Fitting a helical minibinder to a RibD domain protein

The binding site on this target, a riboflavin biosynthesis protein RibD domain-containing protein from the FCB group of bacteria, poses a problem of mixed chemistry. Aromatic and aliphatic side chains lie among charged residues and glycine-containing loops with exposed backbone. A binder has to cover the oily surfaces without leaving the polar groups beside them short of partners.

The target sequence is: MSKIVLYIATTLDNFIARKDGSLDWLYALPNPDNIDHGYNDFLKTIGTIIMGKRTYNEIIGFGVDWPYTGVNSYVVTSDDKFKVSSPDTYVLNGNLNNLILELKEKSEKDIWLIGGGQLITYFLNNNLLDRMILTIIPAIIGGGISLFPNNPKETEWVLSNVEQFKTGVVNLTYDKKY

The starting binder, with 67 residues and two helices, is: SFEEVYQRILRSLVIQLQKAYKELHQIRRDFPGSPAGQKRARELERIISRLWWQQHAFLMLRIVLDE

Computed backbone of the complex, before any changes:
């Protein structure tokens, strides 16, 4: 069965950014070989992407080729007049739980939840998130914005994969324990 | 402010991404069968993939905080 996957980067001490939003600790990582830390290989496992309207508009606004070729993308919005312009992209307007269950039944590959924060919280609290890929950056920054800041519902997870890179980055894959 | 820092870094990554795609499109148009062109195209594809990896971290941050 296809999995709904979250893909998140964090520091060793579990922060996603400094308090002011700075990600200088990510840029400080020496990476002369342009290692993408499994991003392209991860994208090959994905048949479907789910994102919010704000995320979609931001990606379109970059003015570059659509990065998710060969993937069906769904933009979640209540705006029934919202238009999309990228390949294989569709508007999802309606009961989100039912639409997600339909996608999981149809999809042969995994479903990537890019986000919004409310969308991520909704998936976590409704037991809709099946897999997390935690990208651990080898830095301690001592404070900032937490990965899970809003007292999420308690859940249990099983480690299913570890991938390390010569940059010192580690990808940890956790599967939801049912 | 958070918004100012976020927009400055996002803009920097977008400019790098645009530059990499522009060069890649030019190589594919002008040197489609060249071994040197193919080598440079593969280098640019790696750079683009790394830039999307970094861009995804920024998109995630904005979305987590701003919704």
């Amino acid at each position: 069965m296809s999995k709904i996957v979250l893909y998140i980067a964090t520091t060793l001490d579990n922060f996603i950014a400094r308090k002011d939003g700075s990600l200088d600790w990510l840029y400080a990582l020496p990476n002369p070989d342009n290692i993408d830390h499994g991003y392209n290989d991860f994208l090959k496992t994905i048949g479907t992407i789910i994102m919010g309207k704000r995320t979609y508009n931001e990606i379109i606004g970059f003015g570059v080729d659509w990065p998710y070729t060969g993937v069906n993308s769904y933009v979640v919005t209540s705006d029934d007049k919202f238009k999309v312009s990228s390949p294989d992209t569709y508007v999802l307007n309606g009961n989100l739980n039912n639409l997600i269950l339909e996608l999981k039944e149809k999809s042969e590959k995994d479903i990537w939840l890019i986000g919004g924060g409310q969308l991520i919280t909704y998936f976590l609290n409704n037991n809709l998130l099946d897999r997390m890929i935690l990208t651990i950056i080898p830095a301690i920054i001592g404070g900032g914005i937490s990965l899970f800041p809003n007292n999420p519902k308690e859940t249990e997870w099983v480690l299913s994969n570890v991938e390390q890179f010569k940059t010192g980055v580690v990808n940890l894959t956790y599967d939801k324990k049912y | 402010s958070f918004e100012e820092v976020y927009q400055r870094i996002l803009r920097s990554l977008v400019i790098q991404l645009q530059k990499a795609y522009k060069e890649l499109h030019q190589i594919r148009r002008d040197f489609p069968g060249s071994p040197a062109g193919q080598k440079r195209a593969r280098e640019l594809e790696r750079i683009i993939s790394r830039l999307w990896w970094q861009q995804h971290a920024f998109l995630m941050l904005r979305i987590v905080l701003d919704e």

All structures and binding effects described here are predicted by computation, and none was measured. Each mutant is made from the best design so far, called the reference, and compared with it.

Binder L65, near the end of helix 2, rests against target I145. In the computational model, does L65->I tighten or loosen the complex? It loosens it greatly, and leucine stays. The mutant cannot be placed reliably on the target, so there are no new contacts to read. Isoleucine branches closer to the backbone, which may suit this helix end poorly.

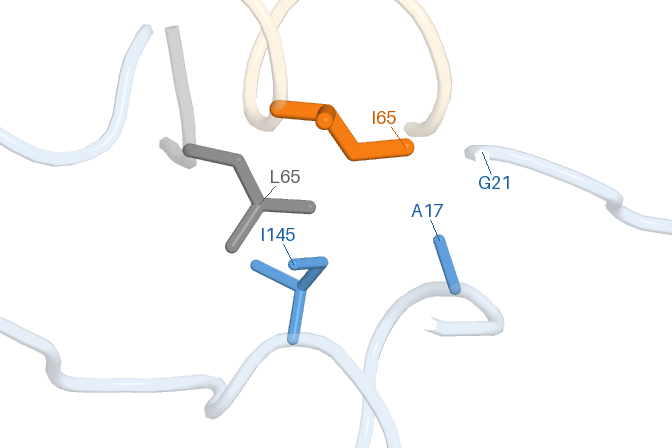
L65->I beside target A17, G21 and I145, with the old side chain gray, the new one orange and target residues blue. Here and below, any dashes link polar atoms that lie close in one sampled model; the text goes by what most predictions agree on, which may be fewer bonds.

In helix 1, binder I9 leans on target Y27. Does I9->Q affect how the binder holds the target? It seems to: predicted binding improves, and Q9 enters the reference. Glutamine still meets Y27, adds target S22, and hydrogen bonds to the backbone of G21 and L23. The likely advantage is that its amide satisfies loop groups that a hydrocarbon cannot.

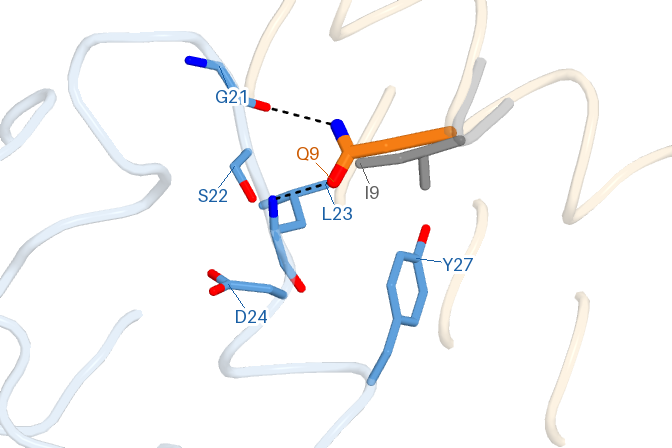
I9->Q with target G21, S22, L23, D24 and Y27.

Further along helix 1, binder V14 touches target F62. What is the expected affinity change for V14->K? An increase, so K14 is carried forward. Lysine keeps the F62 contact and hydrogen bonds to the backbone of target G61, while binder L13 and L17 also settle against F62. Its long stem probably covers the ring while delivering an amine to the nearby carbonyl.

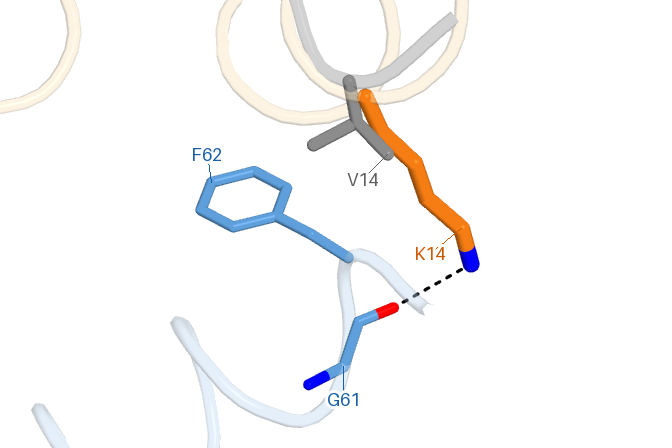
V14->K next to target G61 and F62.

Binder K14 now engages both target G61 and F62. Does K14->R make the modelled complex tighter or looser? Neither, and lysine remains. Arginine lies against F62 but lacks the G61 bond. Since that loss carries no evident cost, the bond alone may not explain why lysine beats valine, and a long, positively charged side chain may be enough.

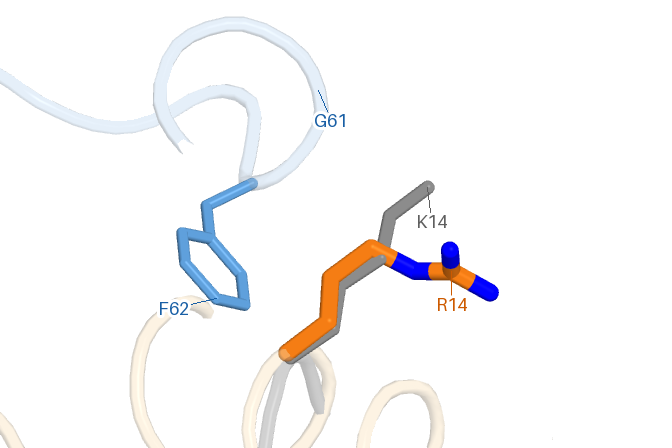
K14->R next to target G61 and F62.

Binder Y21, also in helix 1, lies across target loop residues V64 and D65. Does Y21->K make a difference to binding? Apparently so: predicted binding weakens, and tyrosine is kept. Lysine touches V64 but not D65, and among other shifts binder K14 loses its bond to target G61. A flexible chain seems to cover this loop less well than a ring, even with a charge that complements D65.

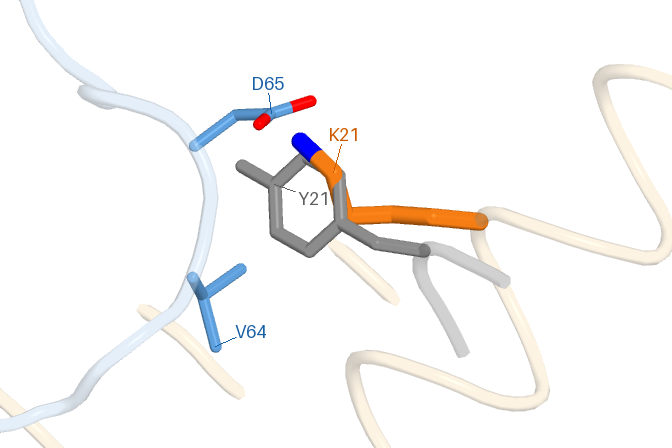
Y21->K against target V64 and D65.

Binder V5 in helix 1 touches target D20 and S22, while binder W52 in helix 2 nestles among target Y39, F62, V64 and P67. How is affinity expected to change with V5->N and W52->V together? It falls sharply, and neither is adopted. N5 gains hydrogen bonds to D20, but V52 retains only Y39. Emptying the space that tryptophan filled is a plausible cause, although neither substitution is tested alone.

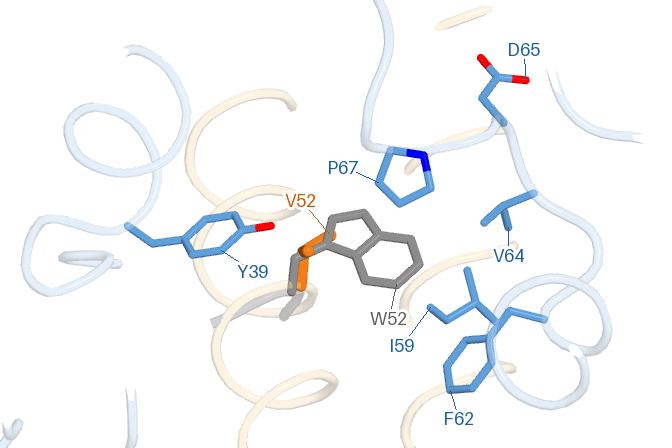
W52->V among target Y39, I59, F62, V64, D65 and P67.

The reference still has binder Y21 over target V64 and D65. In the model, does Y21->I strengthen or weaken the complex? It weakens it, so Y21 stays. Isoleucine reaches only V64, and the hydrogen bond from binder H25 to target D65 disappears. Being hydrophobic appears insufficient here, since isoleucine, like lysine, leaves D65 uncovered.

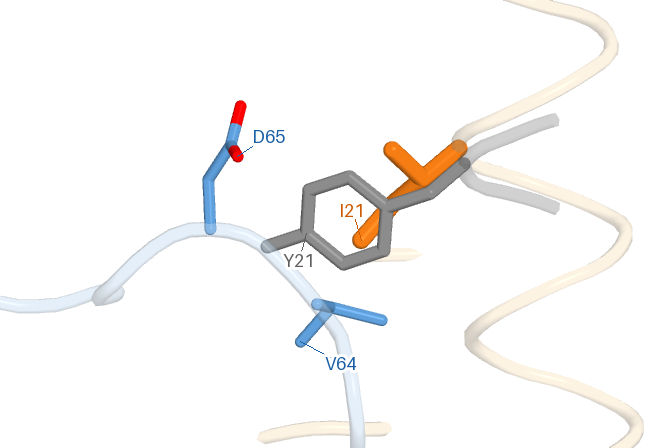
Y21->I against target V64 and D65.

Binder R50 in helix 2 rests on target N34 and hydrogen bonds to it. Does R50->K alter predicted binding? It doesn't appear to, and the reference keeps arginine. Lysine makes the same kinds of contact with N34, which suggests that either long hydrogen bond donor can serve this loop.

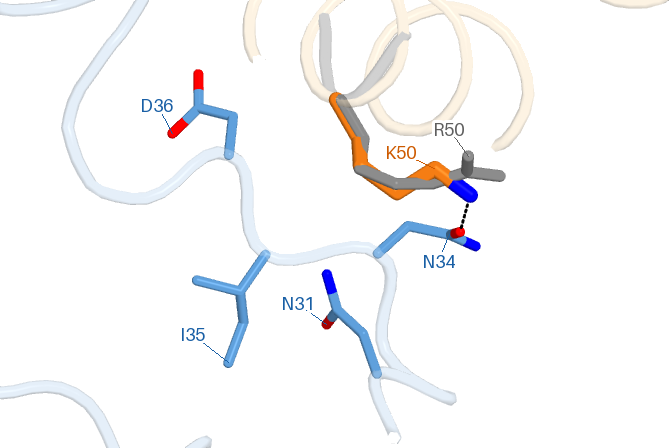
R50->K near target N31, N34, I35 and D36.

In helix 2, binder W53 touches target L26, D36, H37, Y39, T135 and I137. Binder R62 forms a salt bridge with target E58, touches G116 and sits close to the like-charged R54. What affinity change is expected from W53->D with R62->Q? None to speak of, and the pair is set aside. D53 keeps Y39 and hydrogen bonds to target Y7, while Q62 bonds to target T55 and E58. The new polar contacts may offset the lost packing, but the contacts do not fully explain how so large a ring can be spared.

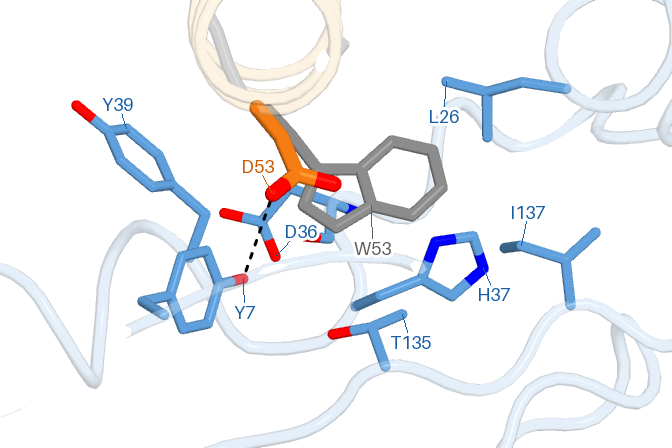
W53->D among target Y7, L26, D36, H37, Y39, T135 and I137.

Binder Y21 presents a ring tipped with a hydroxyl to target V64 and D65. Does removing that hydroxyl through Y21->F tighten or loosen the computed complex? Neither, so the reference stands. Phenylalanine keeps both contacts. Taken with the lysine and isoleucine mutants, this points to the aromatic ring as the useful part of the residue.

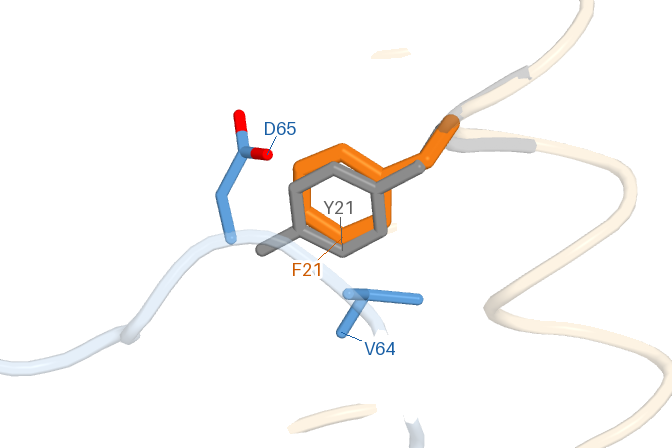
Y21->F against target V64 and D65.

Binder R62 lies by target G116, with both the negative E58 and the positive R54 in reach. Does R62->Q on its own affect binding? Not noticeably in the prediction, and arginine stays. Glutamine keeps G116 and hydrogen bonds to target T55 and E58. Giving up a salt bridge is perhaps balanced by these bonds and by relief from repulsion with R54.

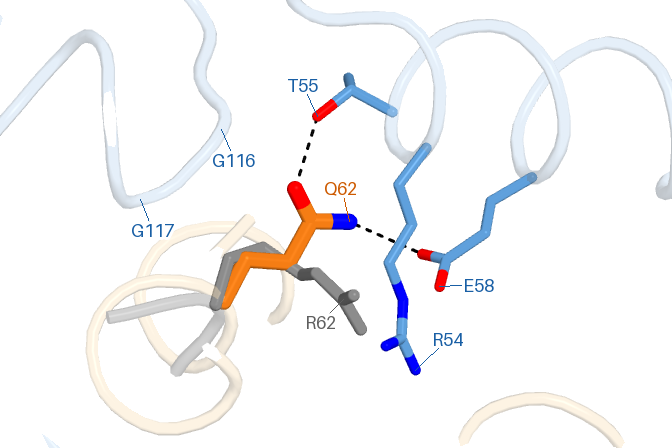
R62->Q with target R54, T55, E58, G116 and G117.

At the start of helix 1, binder F2 covers target D20, G21 and I145. What should F2->G do to computed affinity? Very little, as it turns out, and it is not adopted. Glycine only grazes D20, and several helix 2 contacts rearrange. The ring seems to contribute less than its contacts would suggest.

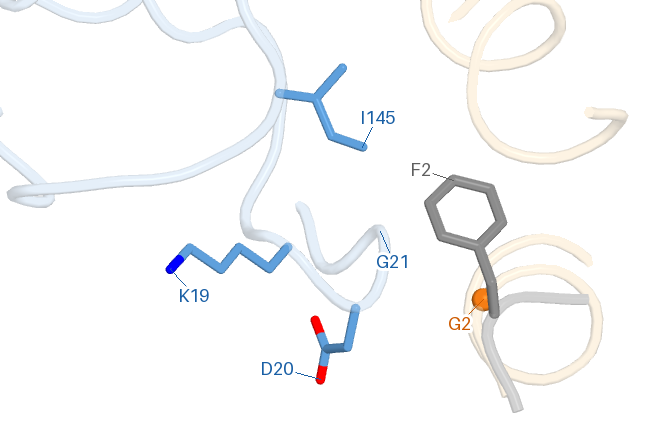
F2->G near target K19, D20, G21 and I145.

Binder F2 is therefore still against target D20, G21 and I145. Is the modelled complex tighter or looser with F2->R? It is about the same, and F2 remains. Arginine touches D20 and hydrogen bonds to the backbone of target K19. With phenylalanine, glycine and arginine faring alike, this position looks permissive.

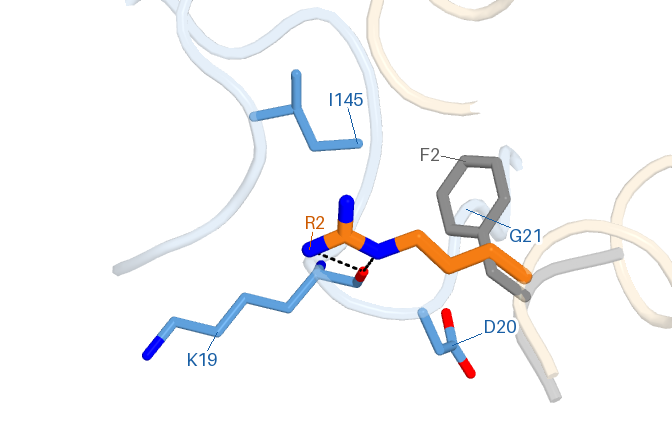
F2->R near target K19, D20, G21 and I145.

Binder Q55 in helix 2 touches target F62, while the binder's terminal E67 has no lasting partner. Do Q55->V and E67->N together change binding? They seem to: predicted binding improves, and both join the reference. V55 keeps the F62 contact, N67 hydrogen bonds to target T121, and binder H56 gains a bond to target Y68. Valine may be a better neighbor for the oily ring, and asparagine may secure the tail, but their contributions cannot be separated.

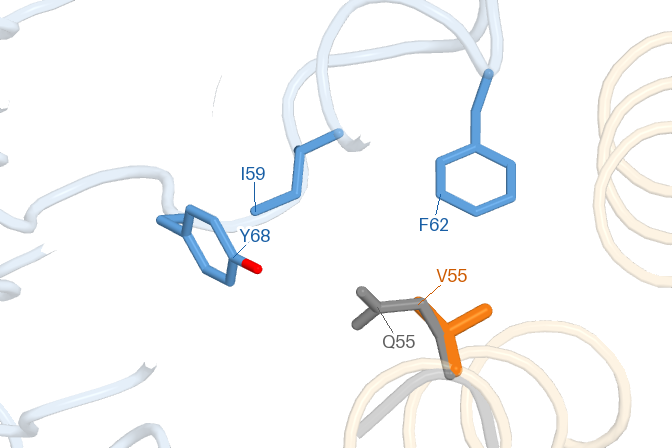
Q55->V beside target I59, F62 and Y68.

In this reference, binder W53 contacts target Y7, L26, H37, Y39, T135 and I137. What is the expected effect of W53->N on affinity? A decrease, so tryptophan stays. Asparagine hydrogen bonds to Y7 and the backbone of target D36, but gives up L26, H37, T135 and I137. Lost packing may contribute, yet the similarly small aspartate is tolerated alongside R62->Q in the earlier reference. Size alone cannot be the explanation.

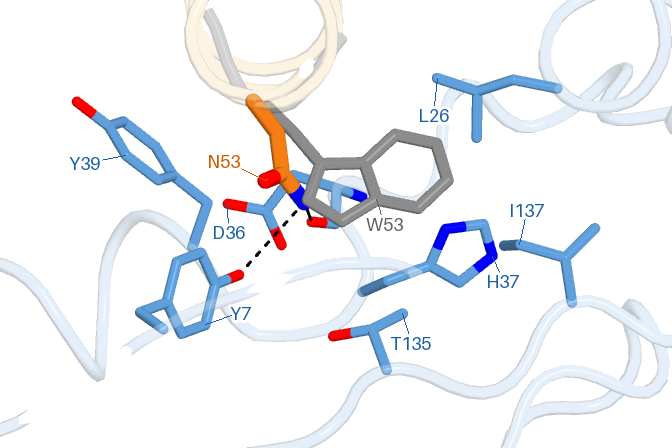
W53->N among target Y7, L26, D36, H37, Y39, T135 and I137.

Binder R62 still pairs with target E58, next to R54 and G116. In the model, does reversing its charge with R62->D tighten or loosen the complex? It loosens it, and the substitution is dropped. Aspartate keeps G116 and bonds to the backbone of target G117, but the salt bridge is gone and binder Y6 also lets go of E58. Unlike arginine or glutamine, an acid probably makes a poor neighbor for that glutamate.

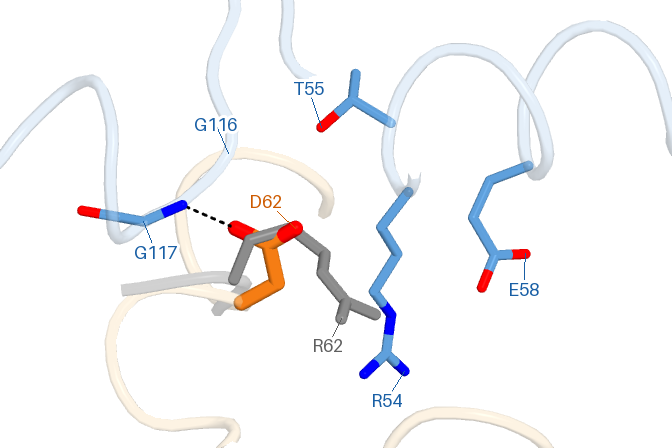
R62->D with target R54, T55, E58, G116 and G117.

Binder W53 spans the target patch that includes Y7, Y39 and I137, and binder R62 meets target R54, E58 and G116. Does combining W53->L with R62->W affect binding? It appears to: predicted binding weakens greatly, and the reference is unchanged. L53 retains only Y7 and Y39, W62 touches only R54, and binder Y6 loses its bond to E58. Reduced packing and lost polar partners could both matter, and the blame cannot be assigned to one substitution.

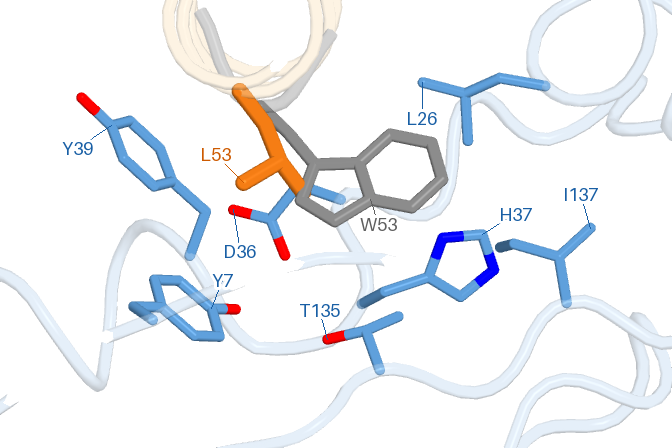
W53->L among target Y7, L26, D36, H37, Y39, T135 and I137.

With V55 and N67 now in the binder, its R62 has the same contacts with target R54, E58 and G116. What affinity change is expected for R62->Q in this setting? Again none to speak of, and R62 is retained. Glutamine touches target T55 and G116 and hydrogen bonds to T55 and E58, supporting the idea that a neutral donor can replace the salt bridge.

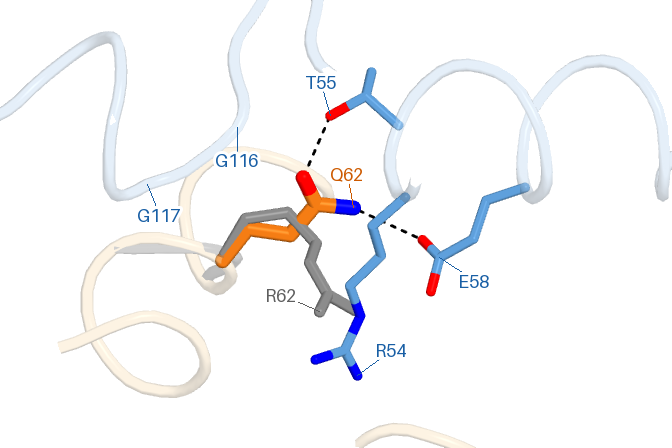
R62->Q beside target R54, T55, E58, G116 and G117.

The best design overall carries I9->Q, V14->K, Q55->V and E67->N. It is predicted to bind far better than the starting binder, and its interface is modelled with confidence.

Its sequence is: SFEEVYQRQLRSLKIQLQKAYKELHQIRRDFPGSPAGQKRARELERIISRLWWQVHAFLMLRIVLDN

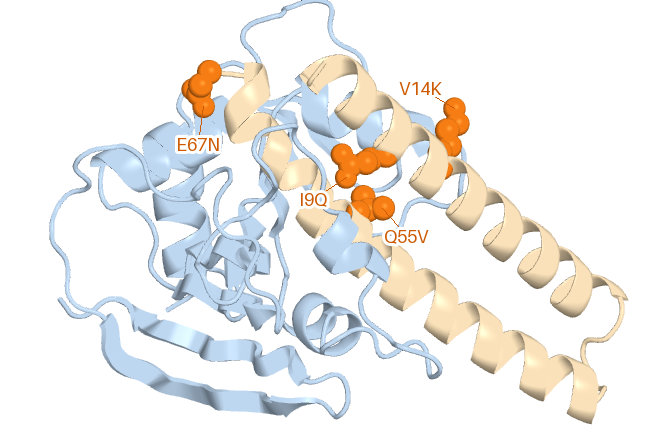
The whole final complex, with the target pale blue, the binder pale orange and side chains that differ from the start shown as orange spheres.

Along binder helix 1, the predictions favor side chains that fit the target's loops: glutamine at position 9 to bond with the backbone of target G21 and L23, lysine or arginine at 14 alongside target F62, and an aromatic ring at 21 over target V64 and D65. Binder position 2 tolerates very different residues.

Along helix 2 and the tail, they favor leucine at 65, valine at 55 together with asparagine at 67, and arginine or glutamine at 62 to partner target E58. Position 50 accepts arginine or lysine. Tryptophans at 52 and 53 are the safer choices for the broad hydrophobic patches, although the evidence for 52 comes from a double mutant and 53 accepts aspartate in one combination. The predictions argue against lysine or isoleucine at 21, asparagine at 53, aspartate at 62 and especially isoleucine at 65, as well as the pairs V5->N with W52->V and W53->L with R62->W.